How does a nanobody grip a surface where exposed hydrophobic groups sit among charged and polar ones? It must cover the former without leaving the latter short of partners. That is the problem posed by a largely helical site on an ABM domain-containing protein from Actinomycetes. The structures and effects described here are a model's predictions, plausible but never measured.

Target: MTTISTPATIIIAGRVFLPPEQVRDYLADAQALYPIGEANPGARLISFGLDDEAAGVVTILEHFGSQEAQDRHFSHPDVVAFLTKWSPLMRNEVLKFDASNERNPTEA

Starting nanobody: QVQLAESGGGLVQAGGSLRLSCAASGRTSSFWLMGWFRQAPGKERDFVAGILGSGKYTYYADSVKGRFTITRDNYKNTLYLQMDSLKPEDTAVYYCKGINLGDGYFVFEQVWGQGTLVTVSS

A model of the two together, with the target as the first chain:
């Protein structure tokens, strides 16, 4: 426990665009990544959401406690294999944000 | 153009050791992630070991865990695989791979080496 500072966490958010006929296969493959995230304490949220199947759109939302946690997740061989398979077939509008001051949305 | 060149393969008796090297050329920065893969005759290319650019995290296939050690030297832009307690099942062509990923998952560069043959005799 530290009382000096609370380092920023990391949010990765946006959309991935795939050929529409491949979206379900992409999401099915993505299911294998959830146990990897659950095994990494710094991976607070790993989420792949179907946004618009006809347009080939999947929403990405991930939350990591630190850069170290993000690096640990993305260097896992099964995550790398997933990305290696799908990256040639997709475009992305995904950004990375430093996040701080986490609070309930109803607070100022 | 970025190229990866493996070296250090050869013939070794079971129980022996080899150290593979993979030198990167045509690039001024380190890959974010590097790894070793191998392909035995008639089989697919299988993951062996991986290491993050910082060196902080390493990963090993179950079949080599405890026997192989991956390291990298970012000054020399070189990846190593120390292979100890070699078995005939380790016979394969070993390939080096480098990966850069952009923030947000999905933008990257993948580079494969040409391979180096390791033969482990019984």
């Amino acid at each position: 426990m530290t009382t000096i500072s609370t380092p920023a966490t990391i949010i990765i958010a946006g959309r991935v665009f795939l050929p529409p006929e491949q979206v379900r296969d992409y999401l099915a493959d993505a299911q294998a990544l959830y146990p990897i995230g659950e095994a990494n304490p710094g991976a607070r949220l790993i989420s792949f959401g179907l946004d618009d199947e006809a347009a080939g759109v999947v929403t990405i939302l991930e939350h990591f406690g630190s850069q170290e946690a993000q690096d640990r997740h993305f260097s896992h061989p099964d995550v790398v294999a997933f990305l290696t398979k799908w990256s040639p077939l997709m475009r992305n509008e995904v950004l990375k944000f430093d996040a701080s001051n986490e609070r309930n949305p109803t607070e100022a | 153009q970025v190229q990866l060149a493996e070296s250090g393969g050869g013939l070794v008796q079971a129980g022996g050791s080899l150290r593979l090297s993979c030198a990167a050329s045509g690039r001024t920065s380190s890959f974010w992630l590097m790894g070793w893969f191998r392909q035995a005759p008639g089989k697919e290319r299988d993951f062996v070991a991986g290491i993050l650019g910082s060196g902080k995290y390493t990963y090993y296939a179950d079949s080599v865990k405890g026997r192989f050690t991956i390291t990298r030297d970012n000054y020399k832009n070189t990846l190593y695989l120390q292979m100890d307690s070699l078995k005939p099942e380790d016979t394969a062509v070993y390939y080096c791979k480098g990966i850069n990923l952009g923030d947000g998952y999905f933008v990257f560069e993948q580079v494969w080496g040409q391979g180096t043959l390791v033969t482990v005799s019984s």

Numbering is sequential along each chain, not by an antibody scheme, and residues are the binder's unless labelled as the target's. At the outset, CDR1 rests on target Phe74, Ser75 and Val80, CDR2 runs from target Glu68 to Pro77, and CDR3 reaches target Phe74, Leu83 and a nearby strand.

The first variant has isoleucine in place of Leu52, serine in place of Lys56, aspartate in place of Tyr59 and lysine in place of Phe106. Predicted affinity decreases sharply. No reliable pose emerges, but the original contacts suggest several costs: Lys56 forms a salt bridge with target Glu68, Tyr59 covers target Ser75 to Pro77, and Phe106 meets target Leu83, Met90 and Val94, poor company for a charge.

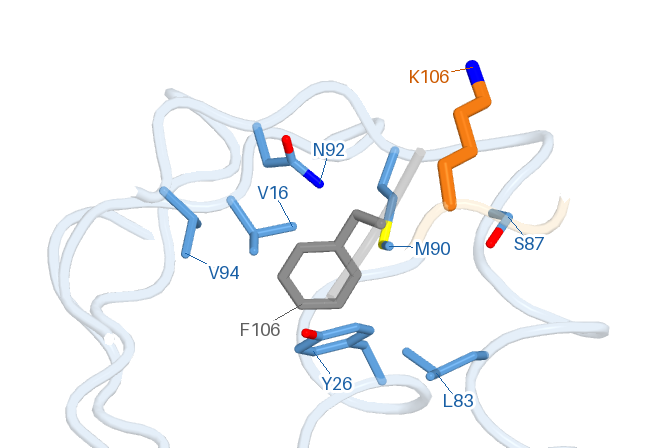
Lysine (orange) in place of Phe106 (gray), with target residues including Leu83, Met90 and Val94 in blue. These views use one predicted model apiece and draw its polar contacts as dashes; the discussion ignores those that don't recur across predictions.

With serine in place of Trp32 and tyrosine in place of Gly104, the modelled interface deteriorates. Trp32 lies against target Phe74 and Ser75, a surface serine is probably too small to cover. Gly104 only grazes the target, and the uncertain new pose leaves tyrosine's role unknown.

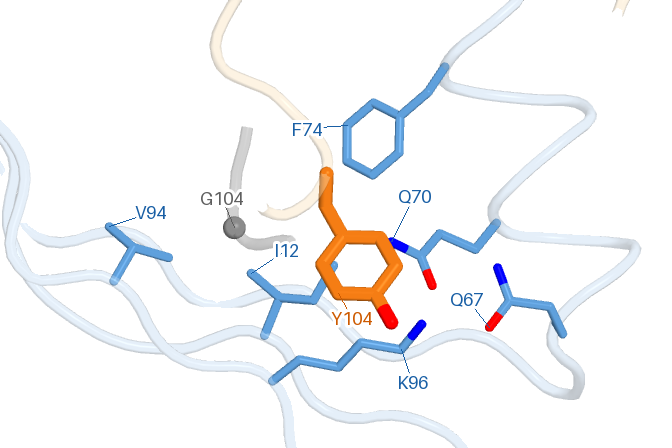
Tyrosine in place of Gly104, overlaid on the earlier pose near target Ile12, Phe74 and Val94.

Next come valine in place of Tyr59 and serine in place of Asp103, and predicted affinity decreases greatly. The model cannot place this variant reliably. Since Asp103 has no stable contact, suspicion falls on losing Tyr59, which adds to its packing by hydrogen bonding to target Ser75 and the backbone of target Arg72.

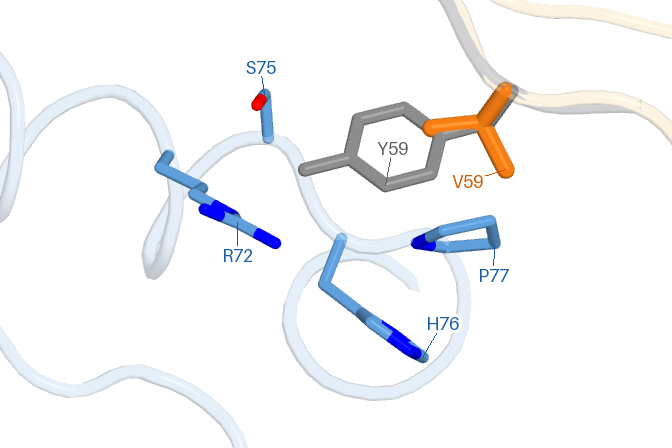
Valine in place of Tyr59, overlaid on the earlier pose beside target Arg72, Ser75 and Pro77.

Another variant combines isoleucine in place of Leu52, arginine in place of Tyr57, glycine in place of Asp103 and phenylalanine in place of Tyr105. The modelled interface deteriorates badly, leaving no dependable pose. Tyr57 lies against target Glu68 and Arg72, so an arginine might be repelled by the latter, though the other substitutions could contribute.

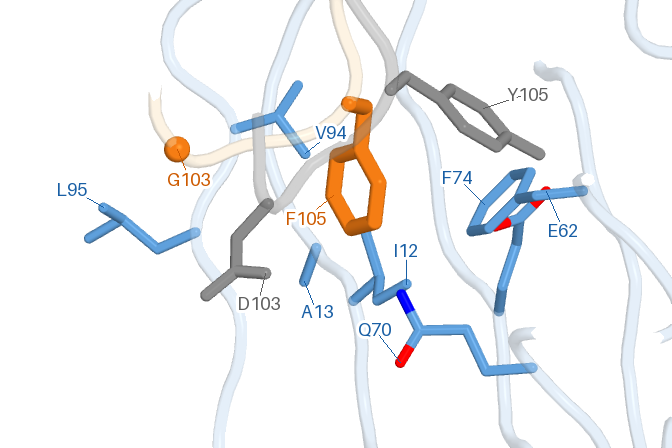
Phenylalanine in place of Tyr105 and glycine in place of Asp103, overlaid on the earlier pose near target Ile12 and Phe74.

Phenylalanine in place of Tyr57, with arginine in place of Asn100, increases predicted affinity greatly, and this becomes the working design. Phe57 gives up the hydrogen bond to target Glu68 but still lies against that residue and target Arg72, suggesting that the ring matters more than the hydroxyl. Position 100 has no stable contact before or after. Elsewhere, Tyr105 gains contact with target Ile12 and a backbone hydrogen bond to target Asn92, while Phe106 leaves target Met90 and Val94. Either substitution could be responsible.

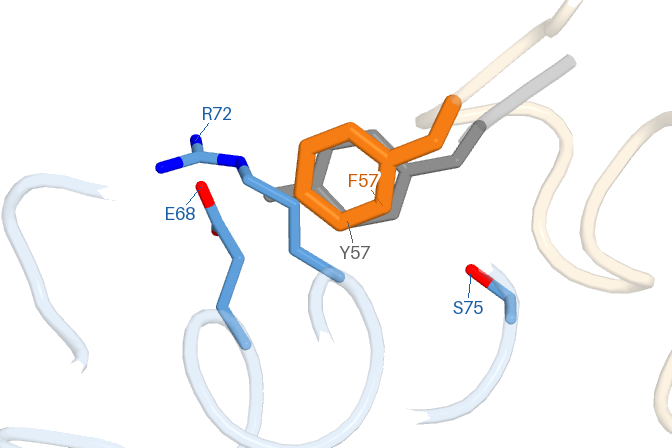
Phenylalanine in place of Tyr57, beside target Glu68, Arg72 and Ser75.

That design now receives tyrosine in place of Trp32, glutamate in place of Gly102, glycine in place of Phe106 and valine in place of Phe108. The modelled interface deteriorates severely, and the pose becomes uncertain. Together the phenylalanines cover target Phe74, Val80 and Leu83, so shrinking both plausibly uncovers this hydrophobic patch.

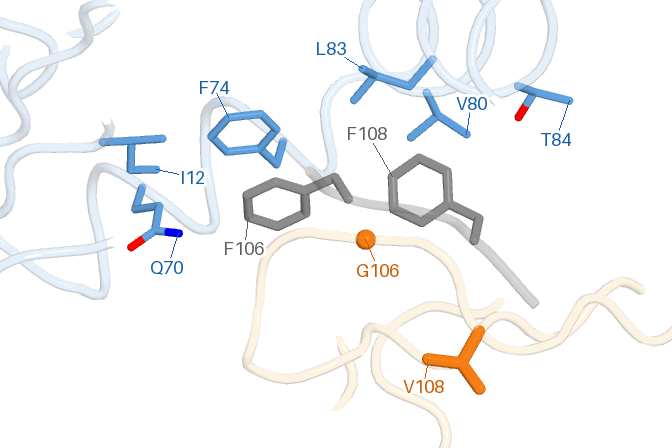
Valine in place of Phe108 and glycine in place of Phe106, overlaid on the earlier pose near target Phe74 and Leu83.

A related variant has tyrosine in place of Trp32, arginine in place of Gly53, glycine in place of Phe106 and valine in place of Phe108. Again predicted affinity decreases sharply. Tyr32 hydrogen bonds to target Asp71, Arg53 finds no steady partner, and Val108 still meets target Leu83. Gly106 merely brushes the surface, making its missing side chain a likely cost.

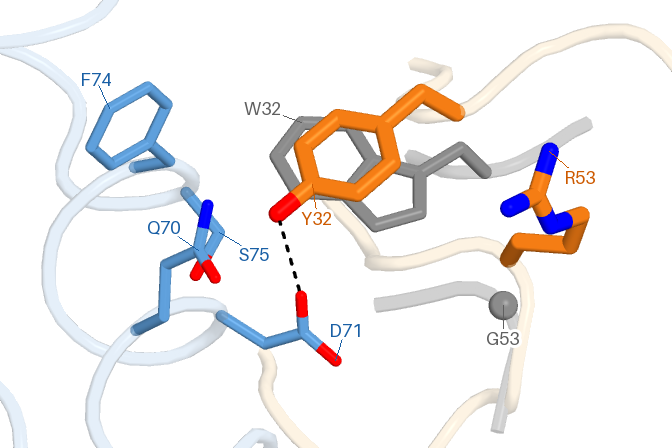
Tyrosine in place of Trp32 and arginine in place of Gly53, near target Asp71 and Phe74.

With tyrosine in place of Trp32, tryptophan in place of Leu33, asparagine in place of Leu52 and valine in place of Ile99, the modelled interface improves. All four enter the working design. Whereas Leu33 meets only target Ser75, the broader Trp33 also reaches target Pro77 and Val80. Tyr32 and Trp33 hydrogen bond to the target backbone at Phe74 and Ser75 respectively, showing how an aromatic side chain can both cover a surface and satisfy its polar groups. Asn52 loses leucine's contact with target Asp71, while Val99 and the unchanged Lys97 engage target Thr84. The credit cannot be divided among the substitutions.

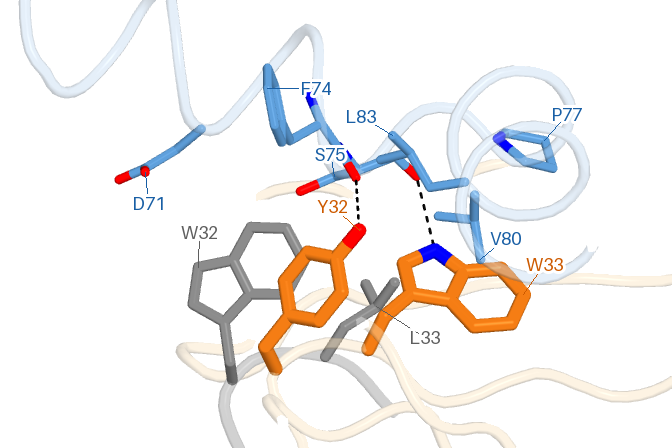
Tryptophan in place of Leu33 and tyrosine in place of Trp32, beside target Phe74, Ser75, Pro77 and Val80.

Histidine in place of Lys56, valine in place of Phe57, threonine in place of Tyr59 and proline in place of Gln110 together decrease predicted affinity greatly. The salt bridge disappears, Val57 misses target Glu68 and Asp71, and Thr59 retains only target Pro77. Pro110 still touches target Thr84 but lacks glutamine's hydrogen bond. CDR2 seems to need side chains with more reach.

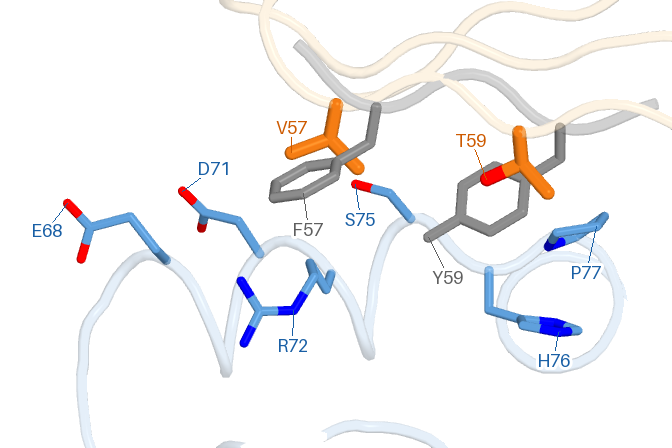
Valine in place of Phe57 and threonine in place of Tyr59, near target Glu68, Arg72 and Pro77.

Given glycine in place of Tyr32, threonine in place of Lys56, leucine in place of Phe57 and tyrosine in place of Phe108, the modelled interface deteriorates. The nanobody shifts, and positions 32, 56 and 108 lose steady contact. Leu57 keeps target Asp71 and Arg72, but neither it nor Thr56 holds target Glu68, which may explain part of the decline.

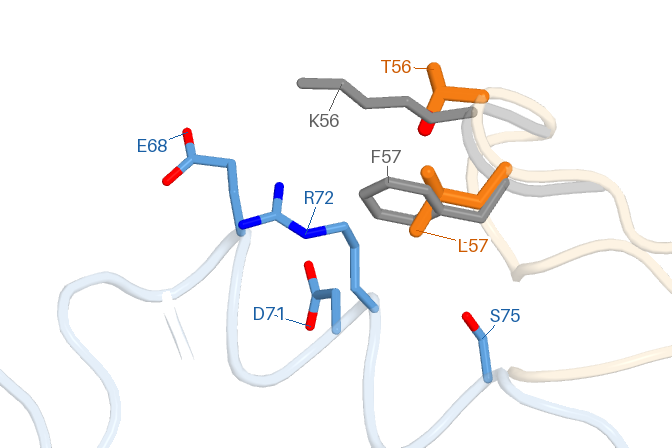
Leucine in place of Phe57 and threonine in place of Lys56, near target Glu68, Asp71 and Arg72.

Serine in place of Tyr105 and leucine in place of Phe106 leave predicted affinity about the same, and neither is kept. Ser105 preserves the backbone hydrogen bond to target Asn92, trading contact with target Leu95 for a hydrogen bond to the backbone of target Val94. Leu106 still meets target Phe74 and Val94, so a sizeable hydrophobic group may suffice there.

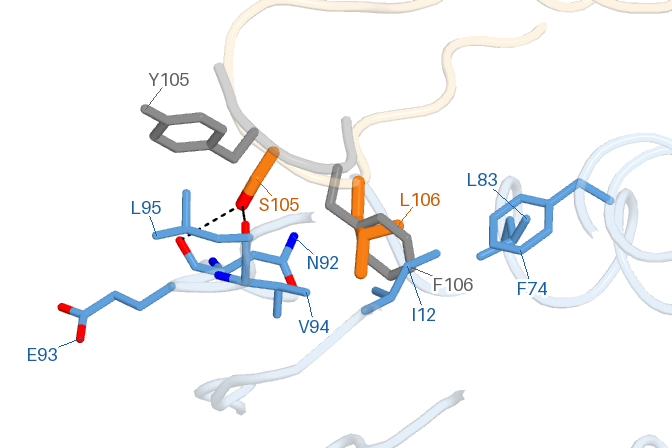
Leucine in place of Phe106 and serine in place of Tyr105, beside target Phe74, Asn92 and Val94.

The next variant carries leucine in place of Tyr32, tryptophan in place of Phe57, leucine in place of Tyr105 and arginine in place of Gln110. Its modelled interface deteriorates greatly. Hydrogen bonds to target Phe74 and Thr84 are at stake, and tryptophan may be too bulky, but without a trustworthy pose the cause stays open.

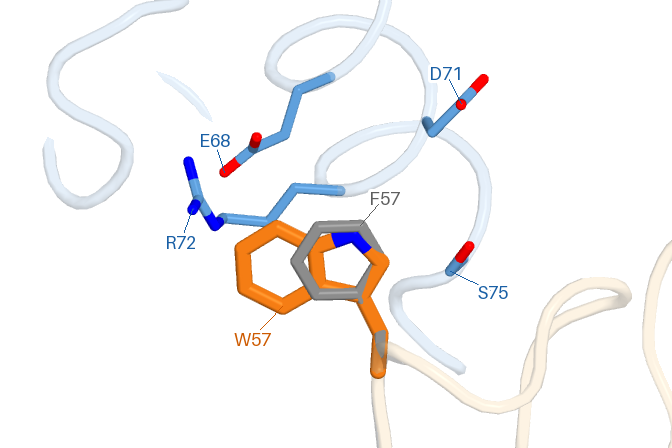
Tryptophan in place of Phe57, overlaid on the earlier pose near target Glu68, Asp71 and Arg72.

With leucine in place of Gly104 and valine in place of Phe108, predicted affinity holds roughly steady, and the working design stands. Leu104 only grazes target Asn92. Val108 keeps the contact with target Leu83 and the backbone hydrogen bond to target Ser87. This tolerance strengthens the case against Gly106 in the earlier variants containing Val108.

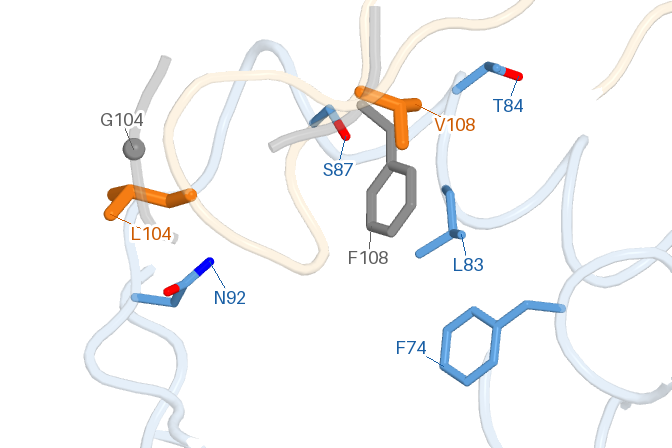
Valine in place of Phe108 and leucine in place of Gly104, near target Leu83, Ser87 and Asn92.

Glycine in place of Tyr32, histidine in place of Tyr59, isoleucine in place of Phe108 and aspartate in place of Gln110 leave predicted affinity essentially unchanged and are not carried forward. The pose shifts, and positions 32 and 108 disengage, while Asp110 still touches target Thr84. His59 covers target Ser75 to Pro77 and hydrogen bonds to the target backbone, apparently a fair stand-in for tyrosine. The contacts do not fully explain why the losses cost so little.

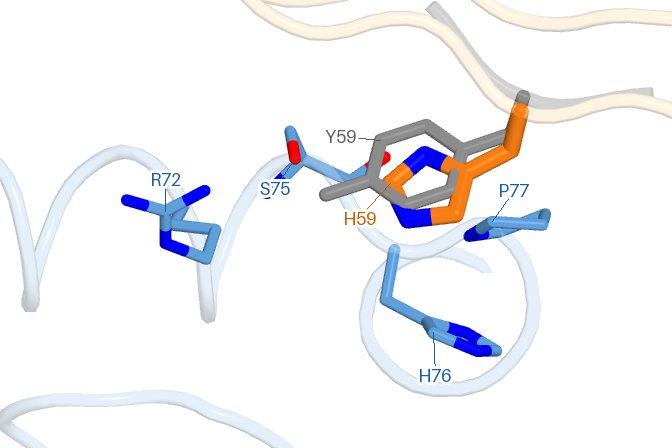
Histidine in place of Tyr59, beside target Ser75, His76 and Pro77.

Phenylalanine in place of Trp33 and valine in place of Phe57 bring a large decrease in predicted affinity. Phe33 has no side-chain donor for the backbone of target Ser75 and also loses target Pro77. Val57 retains only target Arg72, and the neighbouring Lys56 loses its salt bridge, so the damage may spread beyond the substituted positions.

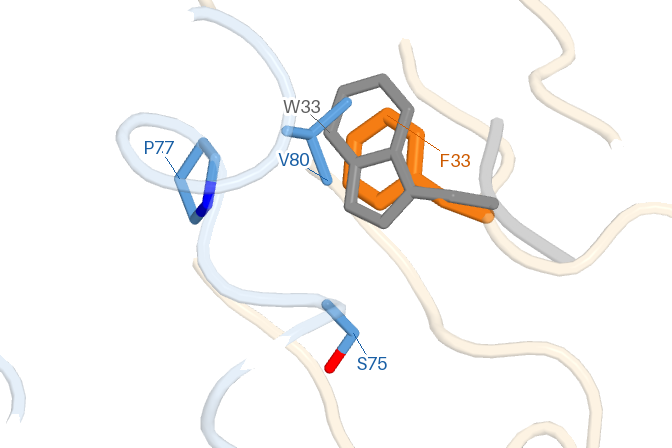
Phenylalanine in place of Trp33, beside target Ser75, Pro77 and Val80.

With glycine in place of Trp33 and threonine in place of Tyr59, the modelled interface deteriorates severely. No convincing pose remains, probably because both rings covering target Ser75 and Pro77 vanish, along with their hydrogen bonds.

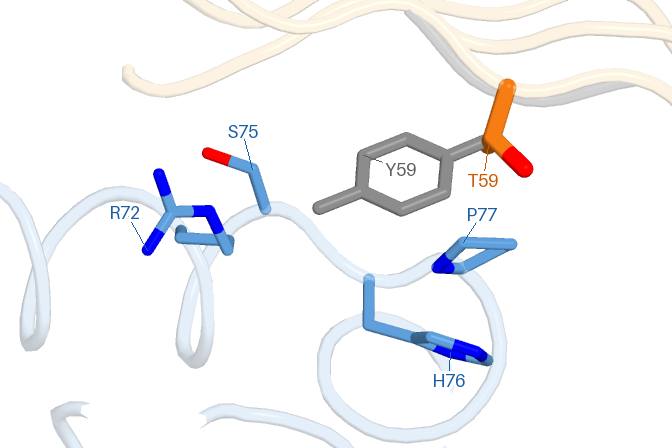
Threonine in place of Tyr59, overlaid on the earlier pose near target Arg72, Ser75 and Pro77.

The best design overall therefore carries Tyr32, Trp33, Asn52, Phe57, Val99 and Arg100. Its interface is confidently modelled, and its predicted affinity is far above that of the start.

Final nanobody: QVQLAESGGGLVQAGGSLRLSCAASGRTSSFYWMGWFRQAPGKERDFVAGINGSGKFTYYADSVKGRFTITRDNYKNTLYLQMDSLKPEDTAVYYCKGVRLGDGYFVFEQVWGQGTLVTVSS

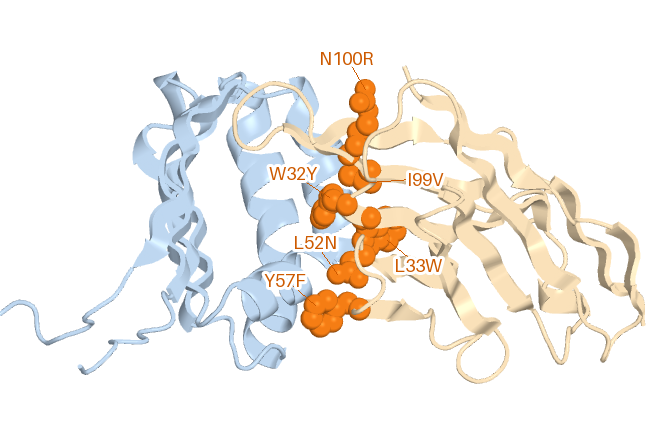
The final complex, with the target pale blue, the binder pale orange and the substituted side chains as orange spheres.

The predictions favor hydrogen-bonding rings around target Ser75 and Pro77: tryptophan at binder position 33, and tyrosine or perhaps histidine at 59. They also favor Phe57 against target Glu68, Asp71 and Arg72, with Lys56 supplying the salt bridge. CDR3 appears to need a substantial hydrophobic side chain at 106, near target Phe74 and Leu83, while Lys97, Val99 and Gln110 gather around target Thr84. Positions 32, 105 and 108 are more forgiving in some combinations.

Every variant changes several residues, so these preferences remain inferences. Within that limit, the predictions argue against small side chains at 33 and 59, valine at 57, glycine or lysine at 106, and giving up the positive charge at 56.